# Side-chain replacements in a minibinder against a DUF2007 protein

The target was a DUF2007 domain-containing protein from the TACK group of archaea, and the sequence used may represent one domain of it. The binder was a helical miniprotein of 81 residues.

Target sequence: MEVILYVKRENAEKLRNILLKDEVVSKANVIFKDAETMDKEGFYIRVMGDEEQCKKAIELSKDLAEEVTGEEREKILEIMRKEDEEMLSGFSGVFR

Starting binder sequence: SRRRELAREFVFLYKQAKSNMPEMSGFWEELFRELQAAGGNAPRIQRLEQKAERRLRQATEQQEASFLRTAIRILAELRQQ

In silico complex, binder last:
């Protein structure tokens, strides 16, 4: 399960500390990506985990960030998927 | 394949570690680059495993230690493939 959040740069450090210190959310996969890729200042945050981890990430972030949905969410997920595939291609020797 | 699954896990770990601990990006960037260069060379992977173990003994934050333990597990499994 994946949730995308958007945080402005001024709030990013606060939110990082909140999410990483939380016992539940810190065990999920949490990645910050510079929002410059979508011509926005700040960061997108992908939280990948179970339902409870994702729900808590949304709850903890409600005052600092916005949940990204719809077409924008799908664009960010696709960009991140392509980046992961490019990084994986660098491991071709490991596959052999 | 199991190697591809492990490589994908390492990519996720790397991105997460850099994102969550940007002050330690140099260590993770070097580890990632060296793993890519090592490929399937078990002795080289073992050296990376040992490097991560040494770093783990120095870790003062629980999250850094958790990332390093995950890295060591992935490297150990890759070495055995």
């Amino acid at each position: 399960m994946e949730v995308i959040l958007y945080v402005k740069r001024e709030n990013a450090e606060k939110l990082r500390n909140i999410l990483l210190k939380d016992e539940v959310v810190s065990k999920a996969n949490v990645i910050f990506k510079d929002a410059e890729t979508m011509d926005k200042e700040g960061f997108y945050i992908r939280v990948m985990g179970d339902e409870e981890q994702c729900k808590k990430a949304i709850e903890l972030s409600k005052d600092l960030a916005e949940e990204v949905t719809g077409e924008e969410r799908e664009k960010i997920l696709e960009i991140m998927r392509k980046e992961d595939e490019e990084m994986l291609s660098g491991f071709s020797g490991v596959f052999r | 394949s199991r190697r591809r699954e492990l490589a994908r896990e390492f990519v996720f770990l790397y991105k997460q570690a850099k994102s969550n601990m940007p002050e330690m990006s140099g260590f993770w960037e070097e580890l990632f680059r060296e793993l890519q260069a090592a490929g399937g060379n078990a002795p080289r992977i073992q050296r990376l495993e040992q490097k991560a173990e040494r770093r783990l003994r120095q870790a003062t934050e629980q999250q850094e230690a958790s990332f390093l333990r995950t890295a060591i597990r992935i490297l150990a499994e890759l070495r055995q493939q």

The site on the target included strand residues (N29 to F32, and M48), a helical stretch mixing acidic and nonpolar side chains (E83, D84, E85, M87, L88), and a hydrophobic loop (F91, V94, F95). The binder's first helix lay across these features, while its second met target M87 and F91.

All structures and outcomes were computed rather than measured, with each effect judged by how a structure prediction model rated one interface against another. Each round made a single replacement in the baseline, the best design up to that point.

## Round 1: Q16→S

Replacing Q16 in the binder's first helix with serine was favored by the calculation. Glutamine had rested against target N29 and formed hydrogen bonds to it and to the backbone of A28. Serine bonded instead to the backbone of target V30. A short polar side chain may have let the helix sit more comfortably against the strand. This variant became the baseline.

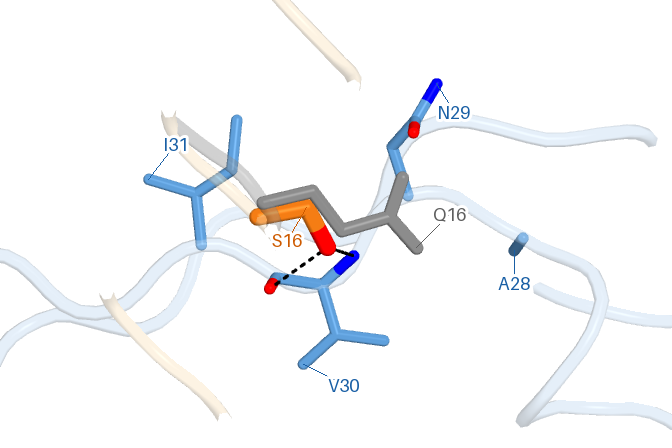
Q16→S beside target A28, N29, V30 and I31, with the old side chain gray, the new one orange and target residues blue. Here and below, any dashes link polar atoms that lie close in one sampled model; only those that persist from model to model count as bonds in the text.

## Round 2: A7→M

A7→M, also in the first helix, was expected to hurt. Alanine had fitted against target F91 and F95, and methionine kept both while reaching V94. The wider hydrophobic contact did not explain the poorer result. Alanine was retained.

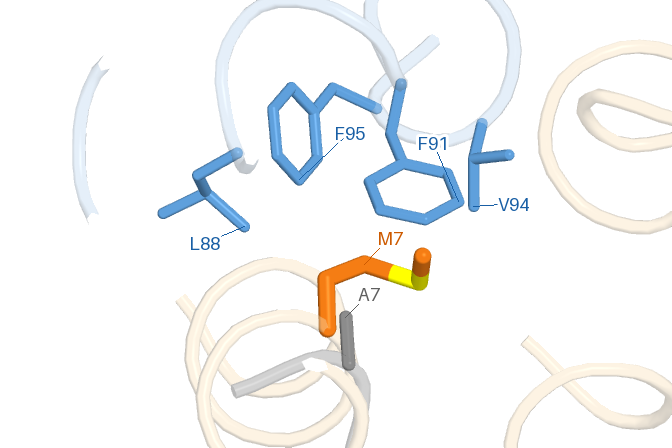
A7→M with target L88, F91, V94 and F95.

## Round 3: F12→D

The calculation disfavored aspartate in place of binder F12. The first-helix ring had lain against target M48. Aspartate lost that contact and, although its backbone bonded to target N29, brought a negative charge close to target D84. Both lost packing and repulsion were plausible costs, and F12 stayed.

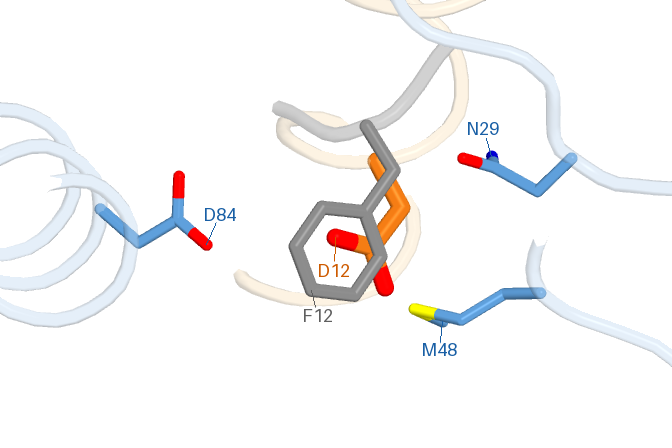
F12→D with target N29, M48 and D84.

## Round 4: A7→Y

Tyrosine at binder position 7 was predicted to be tolerated, leaving the design about level with the baseline. Like methionine, it added target V94 to the contacts with F91 and F95. Elsewhere, binder R8 lost its packing against target L88. Since so large a ring was accommodated, size alone could not account for the methionine result. The baseline kept A7.

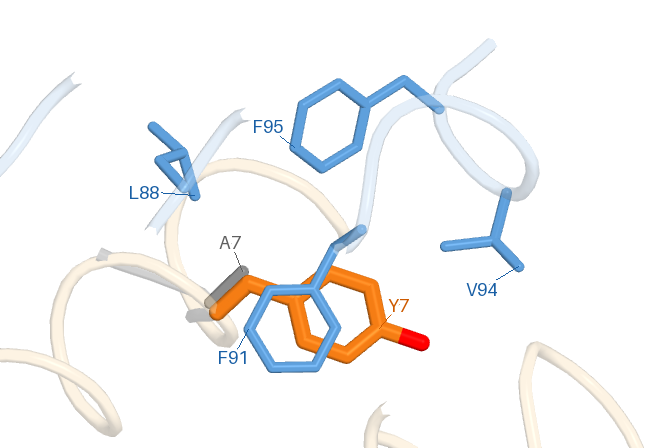
A7→Y with target L88, F91, V94 and F95.

## Round 5: L35→F

In the binder's second helix, L35→F was predicted to be severely damaging. Leucine had packed against target F91, but the variant could not be placed reliably on the target, so its contacts were unknown. A rigid, larger ring may have fitted poorly in the space beside F91. The replacement was dropped.

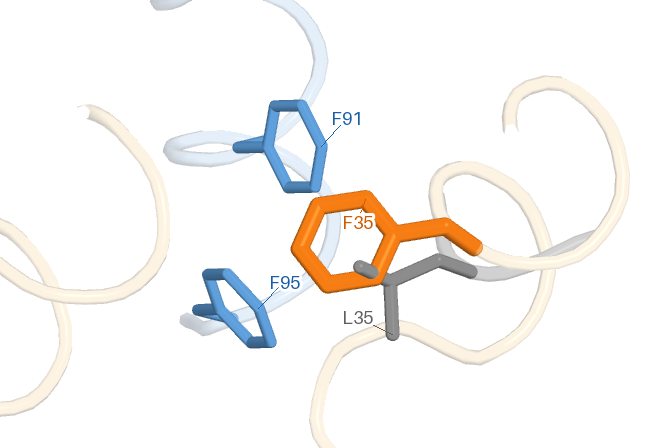
L35→F, laid onto the earlier design's pose, with target F91 and F95.

## Round 6: S19→I

Isoleucine at binder S19, late in the first helix, was strongly disfavored. Serine had sat against target I31 and F32, with a hydrogen bond to the F32 backbone. No dependable arrangement emerged for the variant. Isoleucine lacks a hydroxyl and branches close to the main chain, so it may have both removed the bond and crowded the strand. S19 remained.

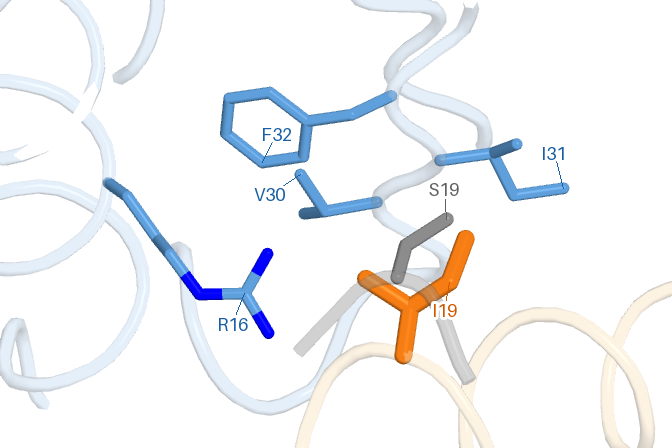
S19→I with target R16, V30, I31 and F32.

## Round 7: S19→N

Asparagine at the same position was expected to hurt badly. Where serine had made a defined bond to the target F32 backbone, the variant left the whole placement uncertain. Asparagine can form hydrogen bonds, so polarity alone appeared insufficient, and serine's size or geometry probably mattered. The baseline was unchanged.

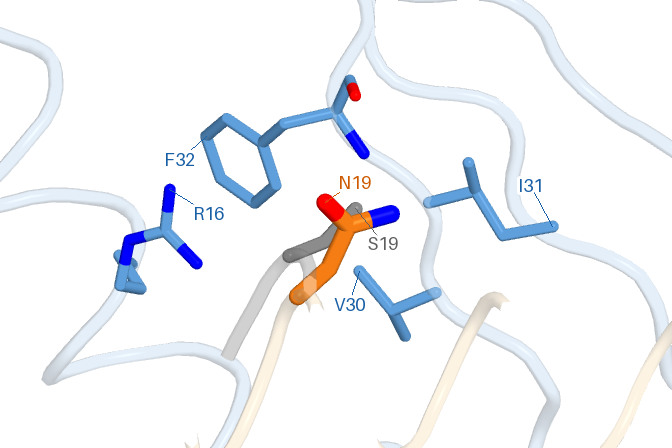
S19→N with target R16, V30, I31 and F32.

## Round 8: L13→E

The first-helix replacement L13→E was disfavored by the calculation. Leucine and glutamate each only grazed target N29, so the contacts offered no explanation. An effect on the binder's own packing was possible, and leucine was kept.

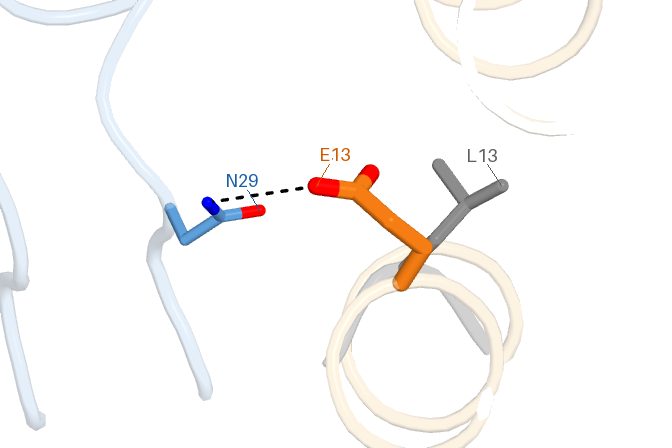
L13→E beside target N29.

## Round 9: G40→R

Arginine in place of G40, in a binder loop, was predicted to be damaging. Glycine had made only glancing contact with target V94 and F95, whereas arginine lay against target R96 and bonded to its backbone. These gains did not account for the outcome, though the loop may have depended on glycine's conformational freedom. G40 stayed.

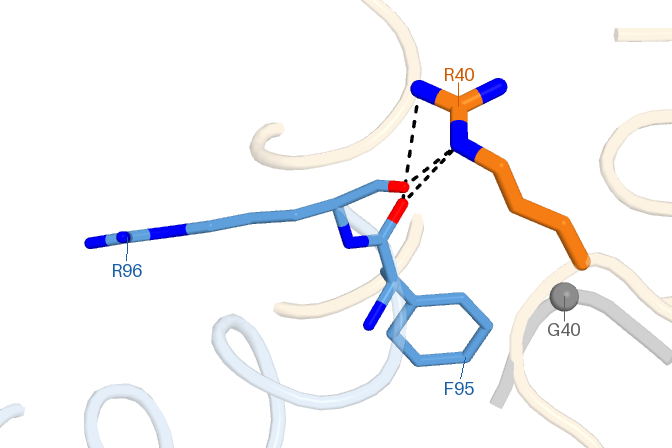
G40→R with target F95 and R96.

## Round 10: F12→Q

Glutamine at binder position 12 was expected to hurt. Like aspartate, it gave up target M48 and bonded through its backbone to target N29. Binder V11 also shifted from target F91 to D84 and L88, and binder R4 lost contact with L88. Because a neutral residue also fared worse, lost nonpolar packing was a likelier common cause than charge. Phenylalanine was retained.

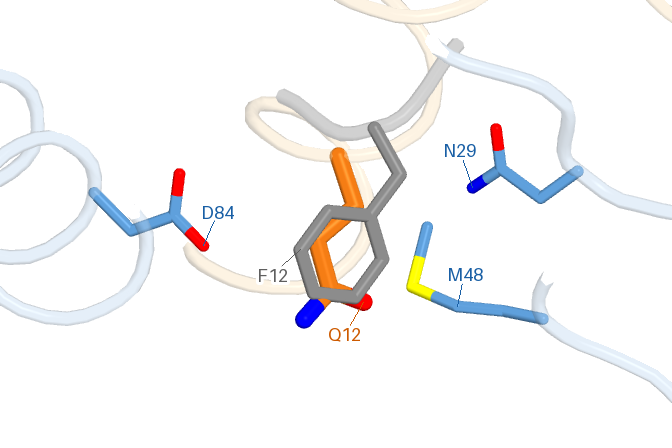
F12→Q with target N29, M48 and D84.

## Round 11: F10→R

The calculation strongly disfavored F10→R in the first helix. Phenylalanine had scarcely reached target F91, yet the arginine variant yielded no trustworthy model of the complex. Direct contact could hardly explain so large an effect, and the ring may instead have supported the binder's fold. The replacement was not carried forward.

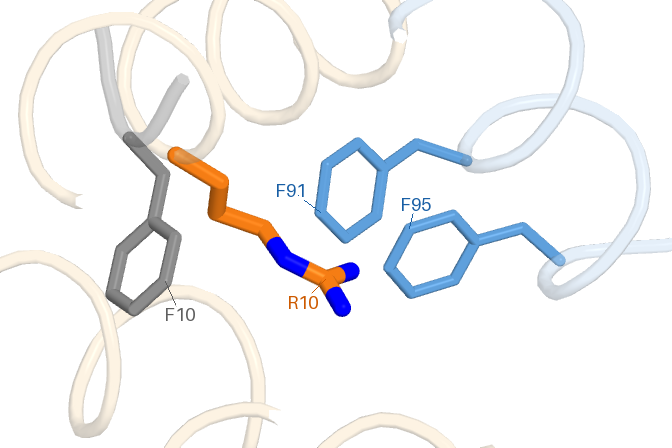
F10→R with target F91 and F95.

## Round 12: S19→L

Leucine at binder position 19 was predicted to be highly damaging. Serine's close fit against target I31 and F32 gave way to an uncertain placement of the binder. Leucine branches farther out than isoleucine and suits helices well, which pointed to bulk or the missing hydroxyl as the difficulty shared with isoleucine and asparagine. Serine stayed.

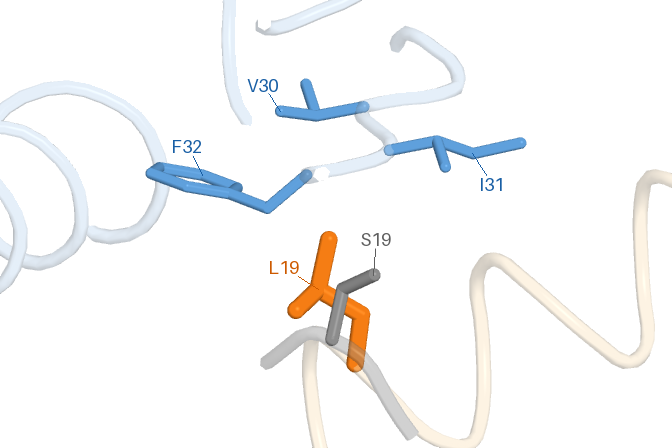
S19→L with target V30, I31 and F32.

## Round 13: R4→Q

Near the start of the first helix, R4→Q was expected to hurt greatly. In the baseline, arginine formed a salt bridge with target E85, lay along L88 and hydrogen-bonded to S92. The glutamine variant could not be positioned with confidence. Being shorter and neutral, glutamine probably could not supply the same combination of reach and charge. R4 was kept.

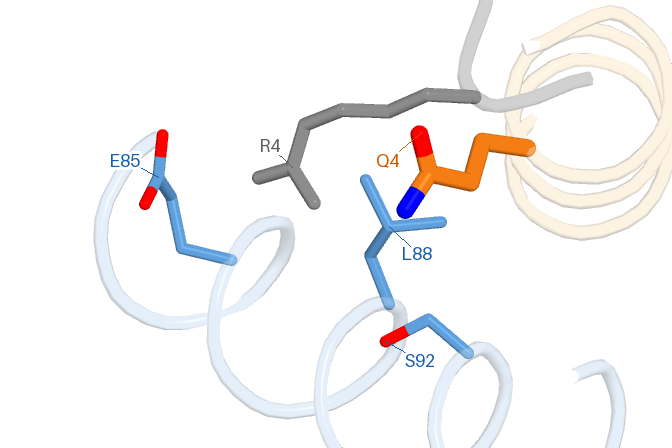
R4→Q with target E85, L88 and S92.

## Round 14: S66→R

S66→R, in the binder's fourth helix, was predicted to be advantageous. Serine had made no consistent contact with the target, while arginine formed a hydrogen bond to target S26. The longer side chain apparently extended the interface enough to offset a lost contact between binder V11 and target F91. The new baseline carried both S16 and R66.

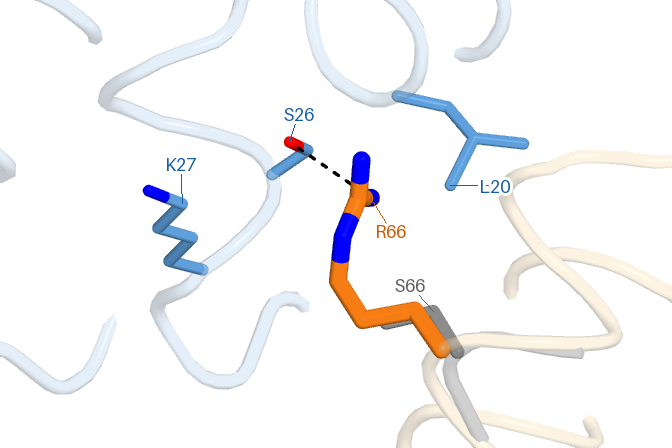
S66→R with target L20, S26 and K27.

## Round 15: S19→I

Applied to the baseline containing R66, S19→I was again strongly disfavored. Serine had still packed against target I31 and F32 and bonded to the F32 backbone, and its own backbone bonded to target R16. Isoleucine once more left the complex poorly defined, suggesting that the added fourth-helix contact could not compensate. S19 remained.

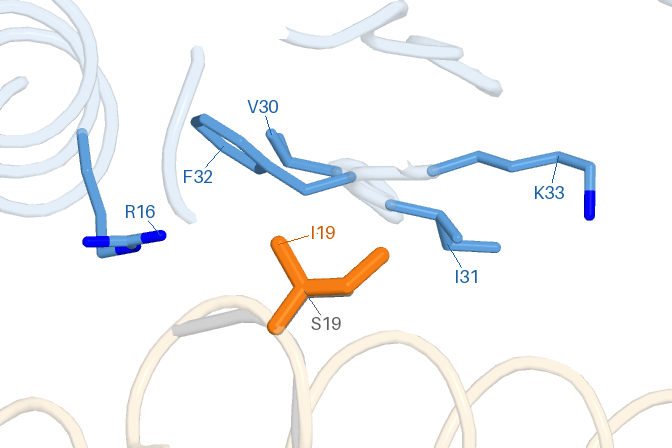
S19→I, laid onto the earlier design's pose, with target R16, V30, I31, F32 and K33.

## Round 16: R8→L

The calculation strongly favored leucine in place of R8 in the first helix. Arginine had formed a salt bridge with target E85 and packed against L88, and leucine kept only the packing. Meanwhile, binder S1 came to rest against target R96 and formed hydrogen bonds to its backbone.

A compact nonpolar side chain may have suited L88 better, particularly with binder R4 available to pair with E85. The benefit could not be divided between that local fit and the new contacts at the binder's N-terminus. L8 joined the baseline.

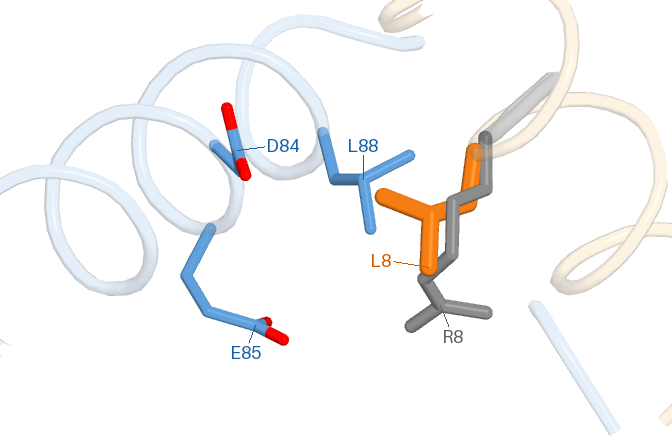
R8→L with target D84, E85 and L88.

## Round 17: K15→I

K15→I, in the first helix, was predicted to be severely damaging. Isoleucine preserved lysine's packing against target I31 and M87 but lost its salt bridges with E83 and D84. Binder S1 also parted from target R96, while binder V11 and F12 gained contacts with target F91 and D84, respectively. Nonpolar contact seemed a poor substitute for a positive charge beside the acidic pair, and lysine was retained.

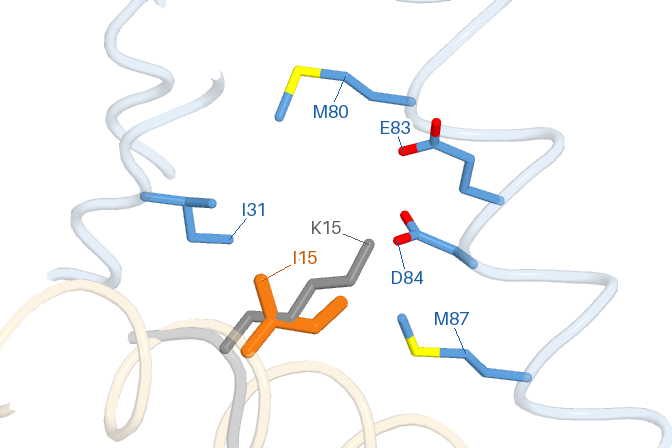
K15→I with target I31, M80, E83, D84 and M87.

## Round 18: Q36→Y

Tyrosine at Q36, in the binder's second helix, was expected to hurt badly. Glutamine had packed against target G90 and F91, bonded to the M87 backbone and shared a main-chain hydrogen bond with S92. Tyrosine kept the packing and reached target V94, but those bonds disappeared, as did the contacts between binder S1 and target R96. The ring may have disturbed the way the target loop lay against the binder. Q36 stayed.

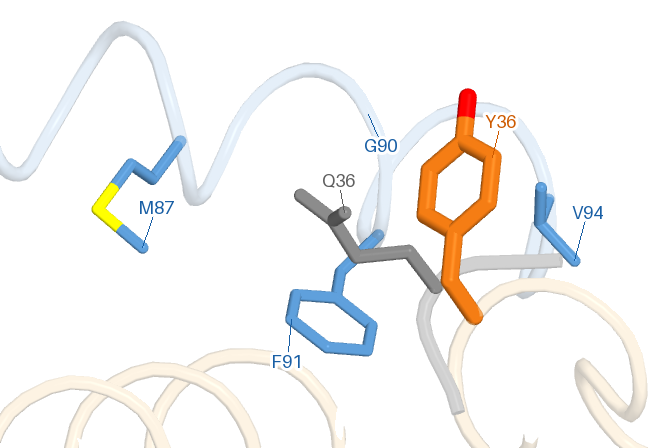
Q36→Y with target M87, G90, F91 and V94.

## The design with Q16→S, S66→R and R8→L

The best design of the series combined these three replacements. It was strongly favored over the starting sequence, and its interface was predicted with confidence.

Final binder sequence: SRRRELALEFVFLYKSAKSNMPEMSGFWEELFRELQAAGGNAPRIQRLEQKAERRLRQATEQQEARFLRTAIRILAELRQQ

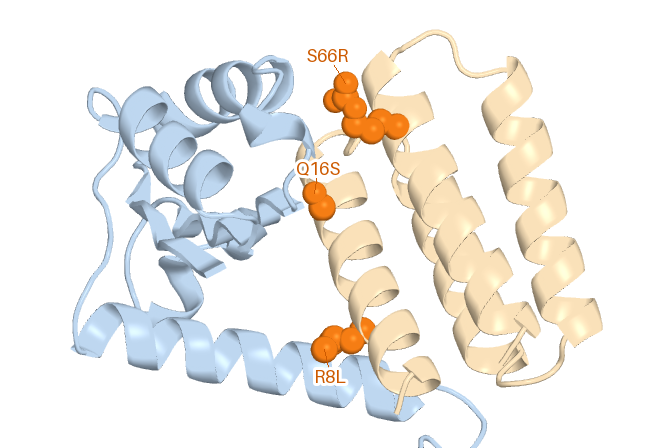
The whole final complex, with the target pale blue, the binder pale orange and the side chains that differ from the start shown as orange spheres.

## What the predictions favored against this target

Along the target strand, the predictions favored small polar side chains able to bond to the backbone: binder S16 to target V30, and binder S19 to target F32. Beside the target's acidic helix they favored long, positive side chains, with binder R4 meeting E85 and binder K15 meeting E83 and D84. Not every salt bridge was worth keeping, however, since position 8 fared far better with leucine against target L88.

The nonpolar surfaces were well served by binder F12 against target M48 and binder L35 against target F91. Binder A7 also met the hydrophobic loop, where tyrosine was tolerated but methionine was disfavored. Binder Q36 supplied hydrogen bonds to the target backbone around that loop, and arginine at binder position 66 added a bond to target S26.

The calculations argued against larger side chains at binder position 19, aromatic replacements at 35 and 36, polar ones at 12, and loss of the positive residues at 4 and 15. They also disfavored the charged replacements tried at binder F10, L13 and G40, even though these residues had hardly met the target. Added contact alone was a poor guide, and the favored side chains appeared to be those matched to their surroundings in size, charge and hydrogen-bond geometry.